Target, an SHSP (small heat shock protein) domain-containing protein from the TACK group of archaea: MVDQIKLSMDIPGVEKKNLELKVSEKTVIVRASAVIGKRNVHYYRRIDLPVEIDPDSVKARLTAGVLEITARIKPRGFREVTVE

Starting design, an antibody Fv with heavy and light variable domains: VH: DVQLQESGPSLVKPSQTLSLTCSVTGDSVEGGGLSWIRKFPGNRLEYMGFVDSDGDINYNPSLKSRISITRDTSKNQYYLDLNSVTTEDTATYYCANAFGDYWGQGTLVTVSA VL: DIVLTQSPATLSVTPGNSVSLSCRASQSVEDFLHWYQQKSHESPRLLIKYASERLSGIPSRFSGSGSGTDFTLSINSVETEDFGMYFCQQELYQPLTFGGGTKLEIK

Here is the predicted structure of the unmutated complex.
């Protein structure tokens, strides 16, 4: 049973101070910027998630220009009731 | 600094295709995203669609049968095509970066017989 | 689609007074709500992102508040350059949508 999701994206040249990550139960939005050579480069990704996540569980790591995001999938709200 | 400029015809006849170009300077198209927004007479704004840095596209469903957004990274340009226009498509058309903090000047397109 | 209802449609104010502009969403957009200013013959200008985060270069007299469905843009001590249209825009649900706007005009 998969209980988390993993996302990755390439954002070369970005330092953590120029990276903004906004998350909701249904959406991940990445905004980032860098200067590469003489050019300004802006990155924007919007990811509409196929499942709801727990926003408080989101972890992000930026290594060598690759942003990795993990989050736990929100538990289903149904409960099985035993009939006596 | 990032600068955006819309260009294209100001008058289009009904049933034709409206084609606009957004030229970007001071930023790389390959690294950024771009939105098309239009403002109707009466000050109503409509978000038409977006292309992200990977080239993935999201269209407003109300337009999805008629709209096409593309880009050319070698020219640092984005393109909007809107097919089968009617007088209801008369509006000022803007391109804006994905951050929303840089907008073009806007170009008025009138659809009239 | 998420409907953003802005009120009032027109707000007349004497420079120096403070005002509040309302944006109400048809369902929760959390804090994924942005505020734009558009003066006559100009392009929209982003003032506030994510309900309350003022962009660099925006005067401190502008502030945003709210979450969920009810949002407010406040302008403390309105200046003559502040007159124009104000729009809210939500980013949580596709399609992205704008409010109908509030016209801020001189009394």
């Amino acid at each position: 049973m998969v209980d988390q999701i993993k996302l990755s994206m390439d954002i070369p040249g970005v330092e953590k101070k120029n990276l903004e990550l906004k998350v909701s139960e249904k959406t991940v939005i990445v905004r980032a910027s860098a200067v590469i050579g003489k050019r300004n480069v802006h990155y924007y990704r919007r990811i509409d998630l196929p499942v709801e996540i727990d926003p408080d569980s989101v972890k992000a790591r930026l290594t060598a220009g690759v942003l990795e995001i993990t989050a736990r999938i929100k538990p289903r709200g149904f409960r099985e009731v035993t009939v006596e | 600094d990032v600068q955006l400029q819309e260009s294209g015809p100001s008058l289009v006849k009904p049933s034709q295709t409206l084609s606009l170009t957004c030229s970007v300077t001071g930023d790389s198209v390959e690294g950024g995203g771009l939105s098309w927004i239009r403002k109707f007479p009466g000050n109503r704004l409509e978000y038409m669609g977006f292309v992200d840095s990977d080239g993935d596209i999201n269209y407003n469903p109300s337009l999805k049968s008629r709209i096409s957004i593309t880009r050319d990274t070698s020219k640092n340009q984005y393109y909007l095509d809107l097919n089968s226009v009617t007088t209801e498509d008369t509006a000022t058309y803007y391109c804006a970066n994905a951050f929303g903090d840089y907008w073009g000047q806007g170009t008025l397109v009138t659809v009239s017989a | 689609d998420i409907v953003l209802t802005q009120s009032p449609a027109t707000l007349s104010v004497t420079p120096g007074n403070s005002v509040s502009l309302s944006c109400r969403a048809s369902q929760s957009v959390e804090d994924f709500l942005h505020w734009y200013q558009q003066k006559s013959h100009e392009s929209p200008r982003l003032l506030i992102k994510y309900a309350s985060e003022r962009l660099s270069g925006i005067p401190s007299r502008f502030s945003g508040s709210g979450s969920g469905t009810d949002f407010t843009l406040s302008i403390n001590s309105v200046e003559t350059e502040d007159f124009g249209m104000y729009f809210c825009q939500q980013e949580l649900y596709q399609p992205l949508t704008f409010g109908g706007g509030t016209k801020l005009e001189i009394k």

All structures and binding effects described here were computed, and none was measured at the bench. Numbering runs sequentially along each chain rather than by an antibody scheme. Binder residues are marked heavy or light, and unmarked residues belong to the target.

The starting design sat across the target's strands. Its heavy chain followed the stretch from R39 to R45, with main-chain hydrogen bonds from heavy S28 to N40 and from heavy G32 to H42. Heavy F50 and heavy A98 rested against Y44, heavy D52 and heavy D54 formed salt bridges with R45, and heavy F99 lay over R31, A32 and H42.

The light chain covered the neighboring surface. Light D31 paired with K22, light K49 with E20, and light E91 with R31, while light F32 spread across K22, V23, S24 and I29. Light Q94 reached R46 and D48. This design was the current lead at the outset.

## Mutant 1: light E91→V

Predicted binding after light E91→V was worse than that of the current lead. In CDR-L3, the glutamate had lain against I29, formed a salt bridge with R31 and hydrogen-bonded to Y44, while its backbone bonded to R46. Valine is short and nonpolar, so it could replace neither polar side-chain interaction. The mutant could not be placed reliably on the target, leaving the loss of those interactions a likely but inferred cause.

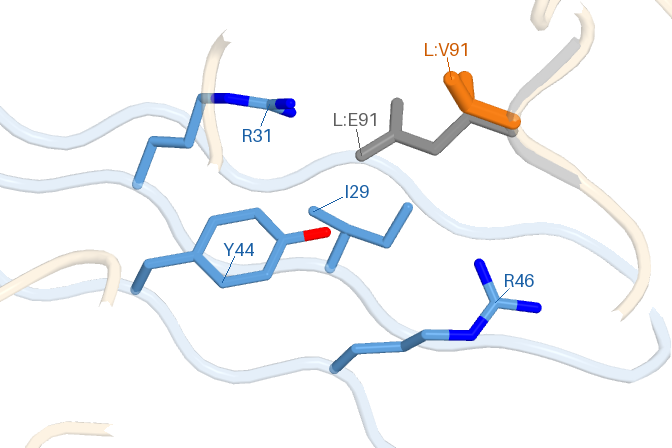
Light E91→V laid onto the earlier design's pose, with the old side chain in gray, the new one in orange, and target I29, R31, Y44 and R46 in blue. The close-ups each come from a single predicted structure, whose polar contacts are dashed; the text counts only contacts that most of the models share.

## Mutant 2: heavy A98→W

The computed outcome of heavy A98→W was a loss of binding to the target. The alanine, in CDR-H3, had set its methyl group against Y44. No dependable bound structure emerged with tryptophan. A spot that held a methyl so close to the target's ring may have had no room for an indole.

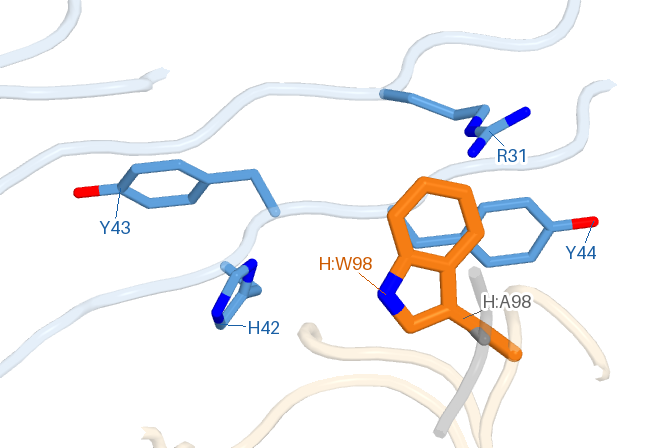
Heavy A98→W near target R31, H42, Y43 and Y44.

## Mutant 3: light E91→N

Checked in silico, light E91→N looked like a downgrade. Asparagine can still form hydrogen bonds, but it is shorter than glutamate and has no charge to offer R31. The binding mode again became uncertain. Together with the valine result, this suggested that polarity alone was insufficient, and that the site needed glutamate's charge, its reach, or both.

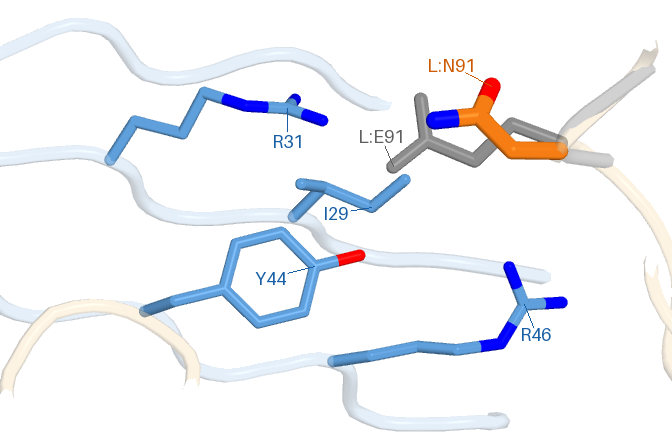
Light E91→N laid onto the earlier design's pose, beside target I29, R31, Y44 and R46.

## Mutant 4: heavy A98→K / light D31→E / light F32→L

With heavy A98→K / light D31→E / light F32→L, predicted binding went down, and no trustworthy pose remained. Lysine put a long, charged chain where alanine had met Y44. In CDR-L1, glutamate kept the charge that had paired with K22 but carried it farther out, and leucine removed the flat ring that had covered K22, V23, S24 and I29. Any of these could have contributed, and their effects could not be separated.

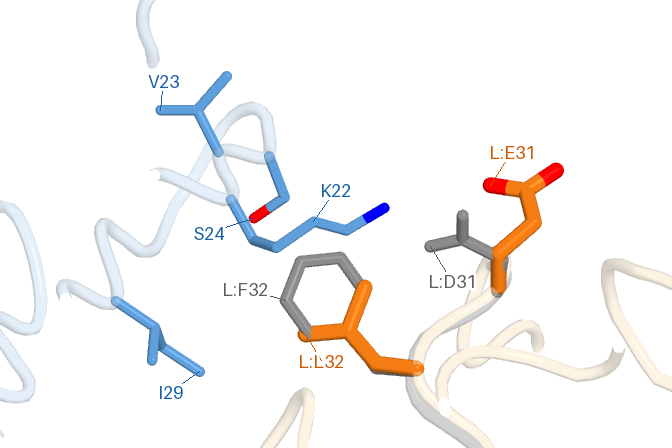
Light F32→L and light D31→E laid onto the earlier design's pose, with target K22, V23, S24 and I29.

## Mutant 5: heavy G26→L

On a quick computational pass, heavy G26→L seemed binding-neutral. The CDR-H1 glycine had made no consistent contact with the target, and leucine only grazed R39. Elsewhere, the backbone of heavy A98 gained a hydrogen bond to R31 and light Y50 met E20, while heavy S28 lost its main-chain bond to N40 and heavy D52 let go of R45. These shifts may have offset one another. The substitution was not kept.

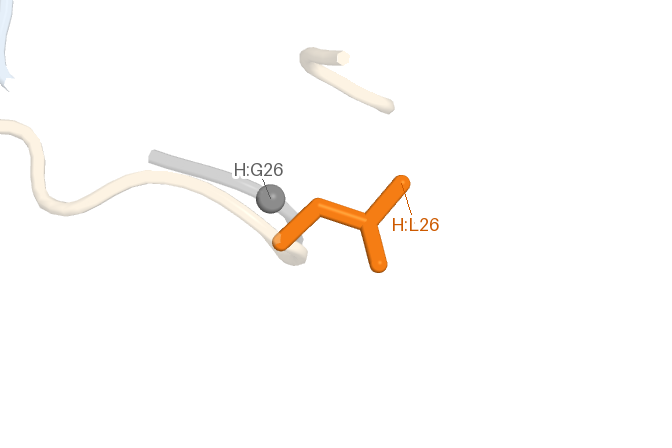
Heavy G26→L, with no target residue close enough to be drawn.

## Mutant 6: heavy A98→F

Heavy A98→F read as a probable loss in predicted affinity. Phenylalanine might in principle stack with Y44, but the model gave no settled arrangement for the complex. An aromatic ring smaller than tryptophan's had therefore also fared poorly, supporting the inference that the space beside Y44 suited a small side chain.

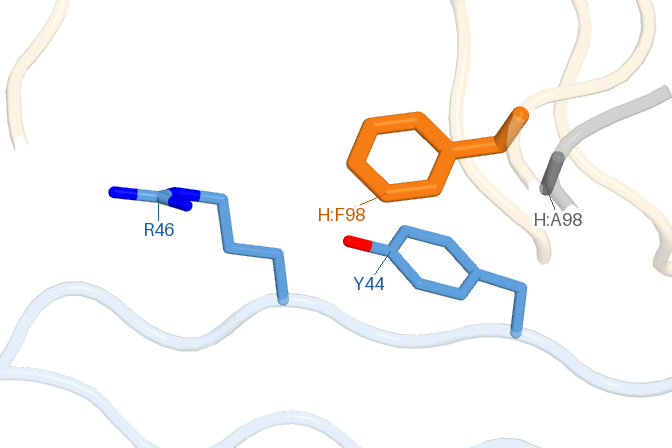
Heavy A98→F beside target Y44 and R46.

## Mutant 7: light E91→W

Modelled binding after light E91→W fell below that of the current lead. Tryptophan offered a broad surface that might have covered I29 or faced R31, but it removed the carboxylate and added considerable bulk. As with valine and asparagine, the pose was unreliable. All three replacements lacked a negative charge, which pointed to the salt bridge with R31 as a likely common factor.

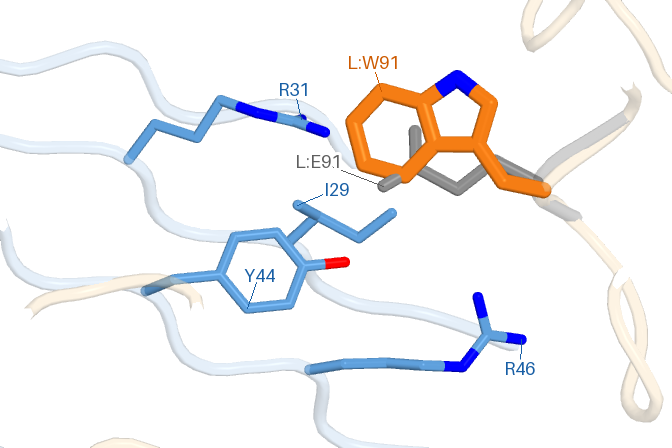
Light E91→W laid onto the earlier design's pose, among target I29, R31, Y44 and R46.

## Mutant 8: light L96→Y

The predicted outcome of light L96→Y was a large gain in binding. The CDR-L3 leucine had only brushed R46. Tyrosine lay against that arginine and hydrogen-bonded to both R46 and Y44. Its greater length and terminal hydroxyl appeared well suited to this spot, providing a flat face for the arginine and a polar tip that leucine lacked.

The heavy chain adjusted as well. The backbone of heavy G26 bonded to N40 and that of heavy A98 to R31, while heavy G32 lost its main-chain bond to H42. This mutant became the current lead.

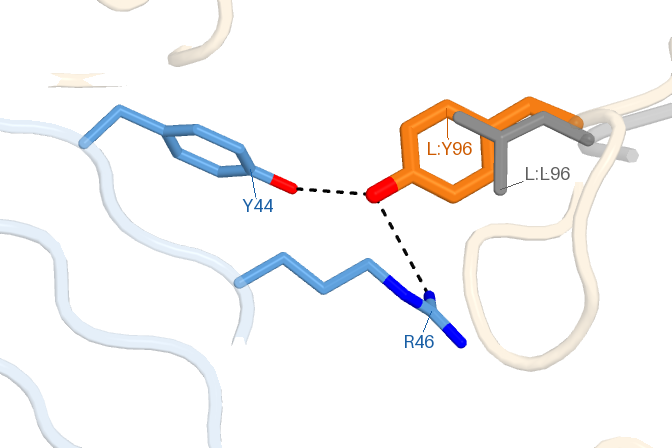
Light L96→Y with target Y44 and R46.

## Mutant 9: heavy S53→T

In silico, heavy S53→T looked like a step down. In the current lead, this CDR-H2 serine touched Y43 and hydrogen-bonded to the backbone of Y44 through both its main chain and its hydroxyl. Threonine kept all of this and added contact with R45.

Other contacts shifted, however. Heavy D27 lost a bond to the backbone of H42, heavy D52 no longer rested against R45, and light Y96 lost its bond to R46, although heavy G32 regained its bond to H42. The cost may have come from these distant changes, since the local contacts did not explain it. Serine stayed.

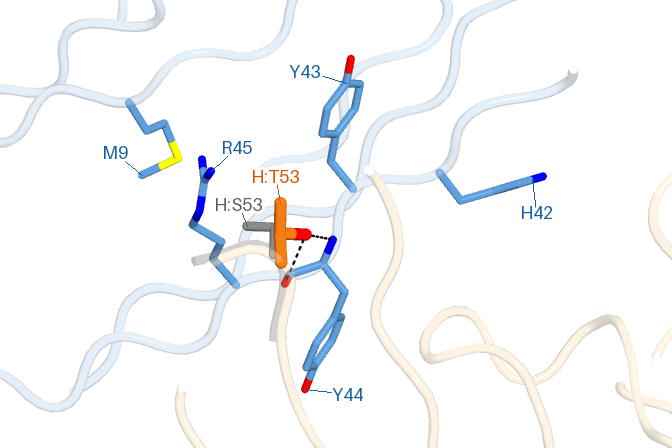
Heavy S53→T with target M9, H42, Y43, Y44 and R45.

## Mutant 10: heavy F99→G

With heavy F99→G, computed binding went up. The CDR-H3 phenylalanine had covered R31, A32, H42 and Y43. Glycine gave up that surface and instead made a backbone hydrogen bond to R31. Heavy Y102 came against H42, light E30 bonded to S24, and heavy D27 bonded to N40. In exchange, heavy G26 released N40 and heavy D27 released the backbone of H42.

Despite its broad contact, the wholly nonpolar ring may have been an imperfect match for this partly polar patch, or may have kept the loop's backbone from R31. The mutant became the current lead, retaining light Y96.

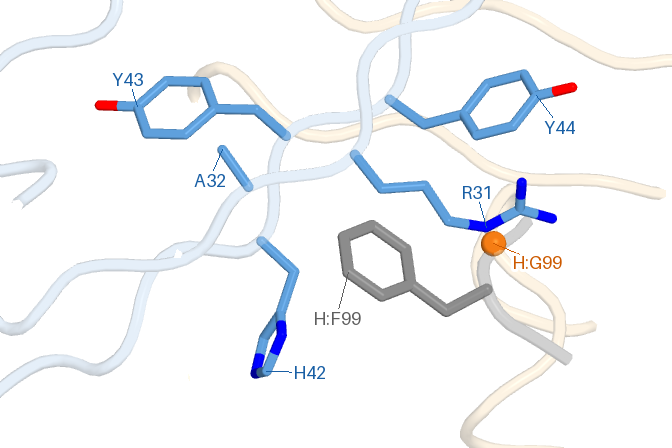
Heavy F99→G with target R31, A32, H42, Y43 and Y44.

## Mutant 11: heavy S53→T

Run on the new lead, heavy S53→T seemed neutral for predicted binding. Threonine again preserved the bonds to the Y44 backbone and added contact with R45. This time the only loss elsewhere was the bond from heavy D27 to N40. The effect of the extra methyl apparently depended on the surrounding design, but it helped in neither setting, and serine was retained.

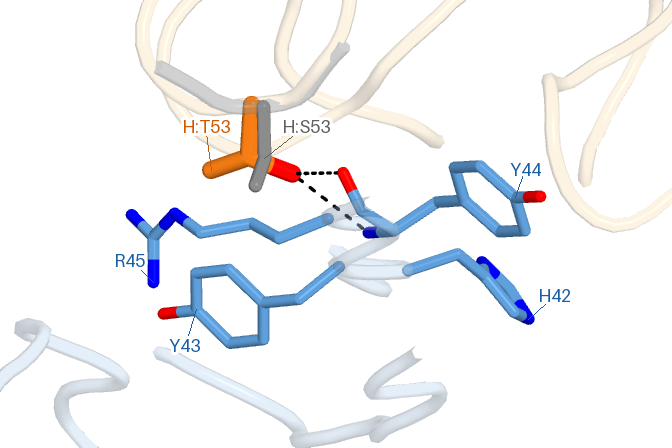
Heavy S53→T with target H42, Y43, Y44 and R45.

## Mutant 12: heavy G31→L / S53→T / G99→H

Heavy G31→L / S53→T / G99→H read as a probable large loss in computed affinity. In CDR-H1, heavy G31 had skimmed H42, Y43 and Y44, and leucine made only faint contact with H42. Heavy T53 kept the serine's contacts. Heavy H99 lay against R31, H42 and Y44 and bonded to the backbone of Y43, but lacked the glycine's backbone bond to R31.

Heavy E30 gained a main-chain bond to H42, while the contacts from heavy D27 to N40, heavy Y102 to H42 and light E30 to S24 disappeared. The loops may have seated less well, though no single substitution could be blamed.

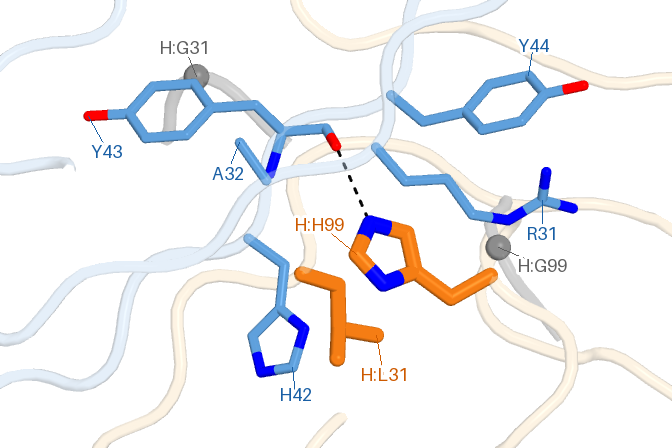
Heavy G99→H and heavy G31→L with target R31, A32, H42, Y43 and Y44.

## Mutant 13: heavy G31→L / L34→W / G99→H

Predicted binding after heavy G31→L / L34→W / G99→H was better than that of the current lead. Here heavy L31 settled against V41 and Y43, a natural match for a nonpolar side chain. Heavy H99 kept the backbone bond to R31, covered R31, A32, H42 and Y44, and bonded to the backbone of Y43. Histidine thus supplied a ring along with hydrogen-bonding ability that phenylalanine had lacked. Heavy V2 and heavy G26 engaged N40, while heavy D27 lost its hydrogen bond to that residue.

Neither leucine nor tryptophan at heavy 34, in CDR-H1, made lasting contact with the target. Tryptophan may have helped position the loops from within, but this mutant also differed from mutant 12 in keeping heavy S53, so the credit could not be assigned. All three substitutions were carried into the current lead.

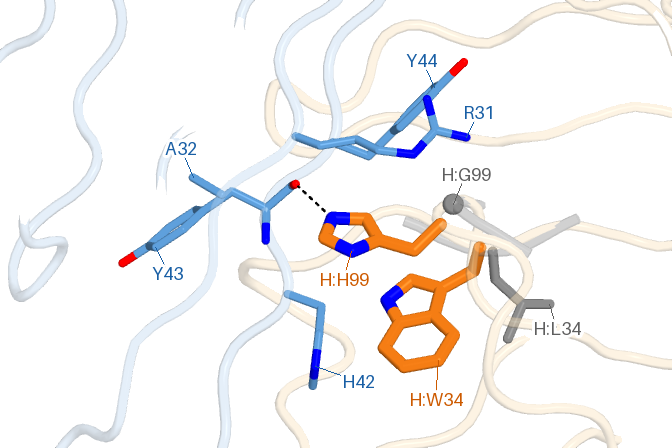
Heavy G99→H and heavy L34→W with target R31, A32, H42, Y43 and Y44.

## Mutant 14: heavy L31→M

The modelled outcome of heavy L31→M was no real change in binding. Methionine kept the contacts with V41 and Y43 and extended to I36. The patch appeared to accept either nonpolar side chain, and the greater flexibility of methionine may have offset its added reach. Leucine stayed.

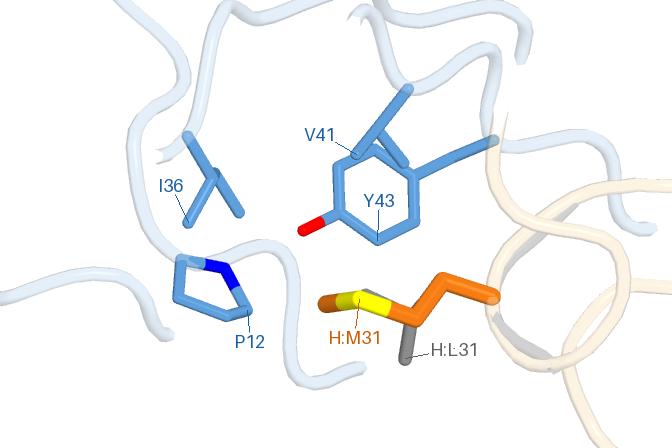
Heavy L31→M with target P12, I36, V41 and Y43.

## Mutant 15: heavy L31→I / light F32→H / light Y96→A

Checked in silico, heavy L31→I / light F32→H / light Y96→A looked like a major downgrade, with no credible bound structure. Isoleucine moved the branch point of the side chain facing V41 and Y43, and histidine put a smaller, polar ring where phenylalanine had covered K22, V23, S24 and I29. Alanine removed the tyrosine that bonded to Y44 and lay against R46. Mutant 8 made that last change a plausible suspect, but it was not isolated here.

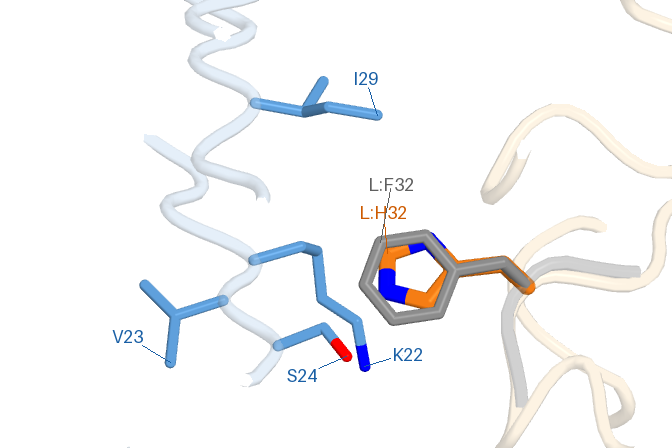
Light F32→H laid onto the earlier design's pose, with target K22, V23, S24 and I29.

## Mutant 16: light E91→W

With light E91→W on the current lead, predicted binding went down sharply. The glutamate had still held its original contacts with I29, R31, Y44 and R46, and without it the complex again could not be modelled with confidence. The improvements elsewhere had evidently not made it dispensable.

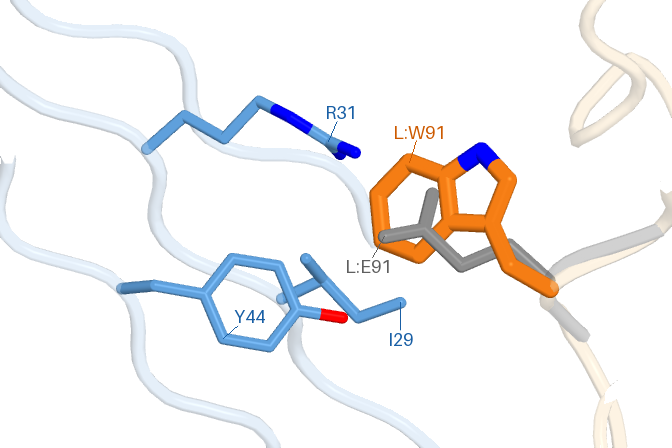
Light E91→W laid onto the earlier design's pose, with target I29, R31 and Y44.

## Mutant 17: heavy D27→I

On a computational pass, heavy D27→I seemed to hurt binding badly. The CDR-H1 aspartate had rested against N40 and hydrogen-bonded to both the backbone and the side chain of H42. Isoleucine has no polar group to make those bonds, and the mutant's placement was unresolved. The aspartate probably helped fasten this loop to the target strand, and it was retained.

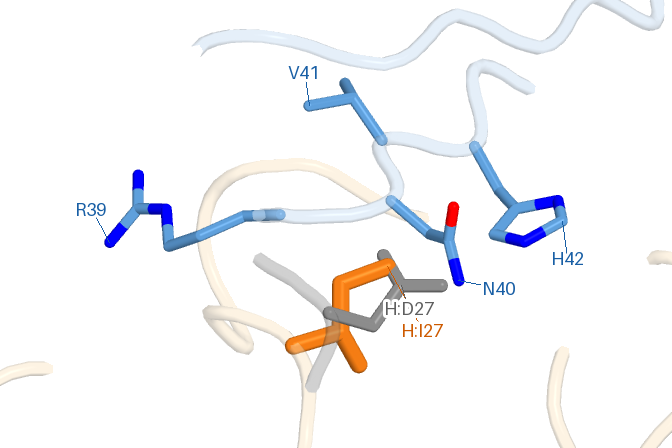
Heavy D27→I with target R39, N40, V41 and H42.

## The final design

The best design was mutant 13, which differed from the start by heavy G31→L / L34→W / F99→H and light L96→Y. Its predicted binding was far better than the starting design's, and its interface was modelled with confidence.

Final sequence: VH: DVQLQESGPSLVKPSQTLSLTCSVTGDSVELGGWSWIRKFPGNRLEYMGFVDSDGDINYNPSLKSRISITRDTSKNQYYLDLNSVTTEDTATYYCANAHGDYWGQGTLVTVSA VL: DIVLTQSPATLSVTPGNSVSLSCRASQSVEDFLHWYQQKSHESPRLLIKYASERLSGIPSRFSGSGSGTDFTLSINSVETEDFGMYFCQQELYQPYTFGGGTKLEIK

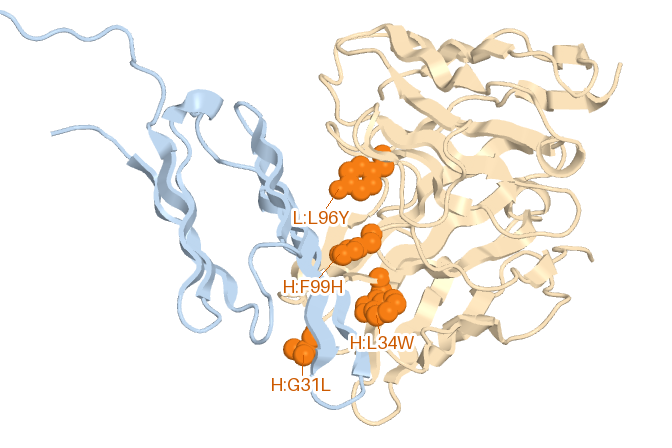
The whole final complex, with the target in pale blue, the binder in pale orange, and side chains that differ from the start as orange spheres.

## What this target wants

The predictions favored a binder centered on target R31, Y44 and R46. Light 91 needed glutamate, which paired with R31 and bonded to Y44. Light 96 did best as tyrosine, with its ring against R46 and its hydroxyl toward Y44, and heavy 98 as a small alanine. At heavy 99, glycine improved on phenylalanine, and histidine worked in one combination. Both favorable arrangements bonded to R31 through the backbone.

Along the strand from N40 to R45, the models favored aspartate at heavy 27 for H42, leucine or methionine at heavy 31 for V41 and Y43, and serine at heavy 53 for the Y44 backbone. Heavy W34 accompanied the best design, though its own role remained unproven. That design also kept light F32 over I29 and the salt bridges from light D31 to K22, light K49 to E20 and heavy D54 to R45, none of which was tested alone.

The predictions argued against uncharged replacements at light 91, bulky rings at heavy 98 and a nonpolar residue at heavy 27. They also gave little reason to add contact for its own sake, since threonine at heavy 53 and methionine at heavy 31 each touched more of the target without improving computed binding.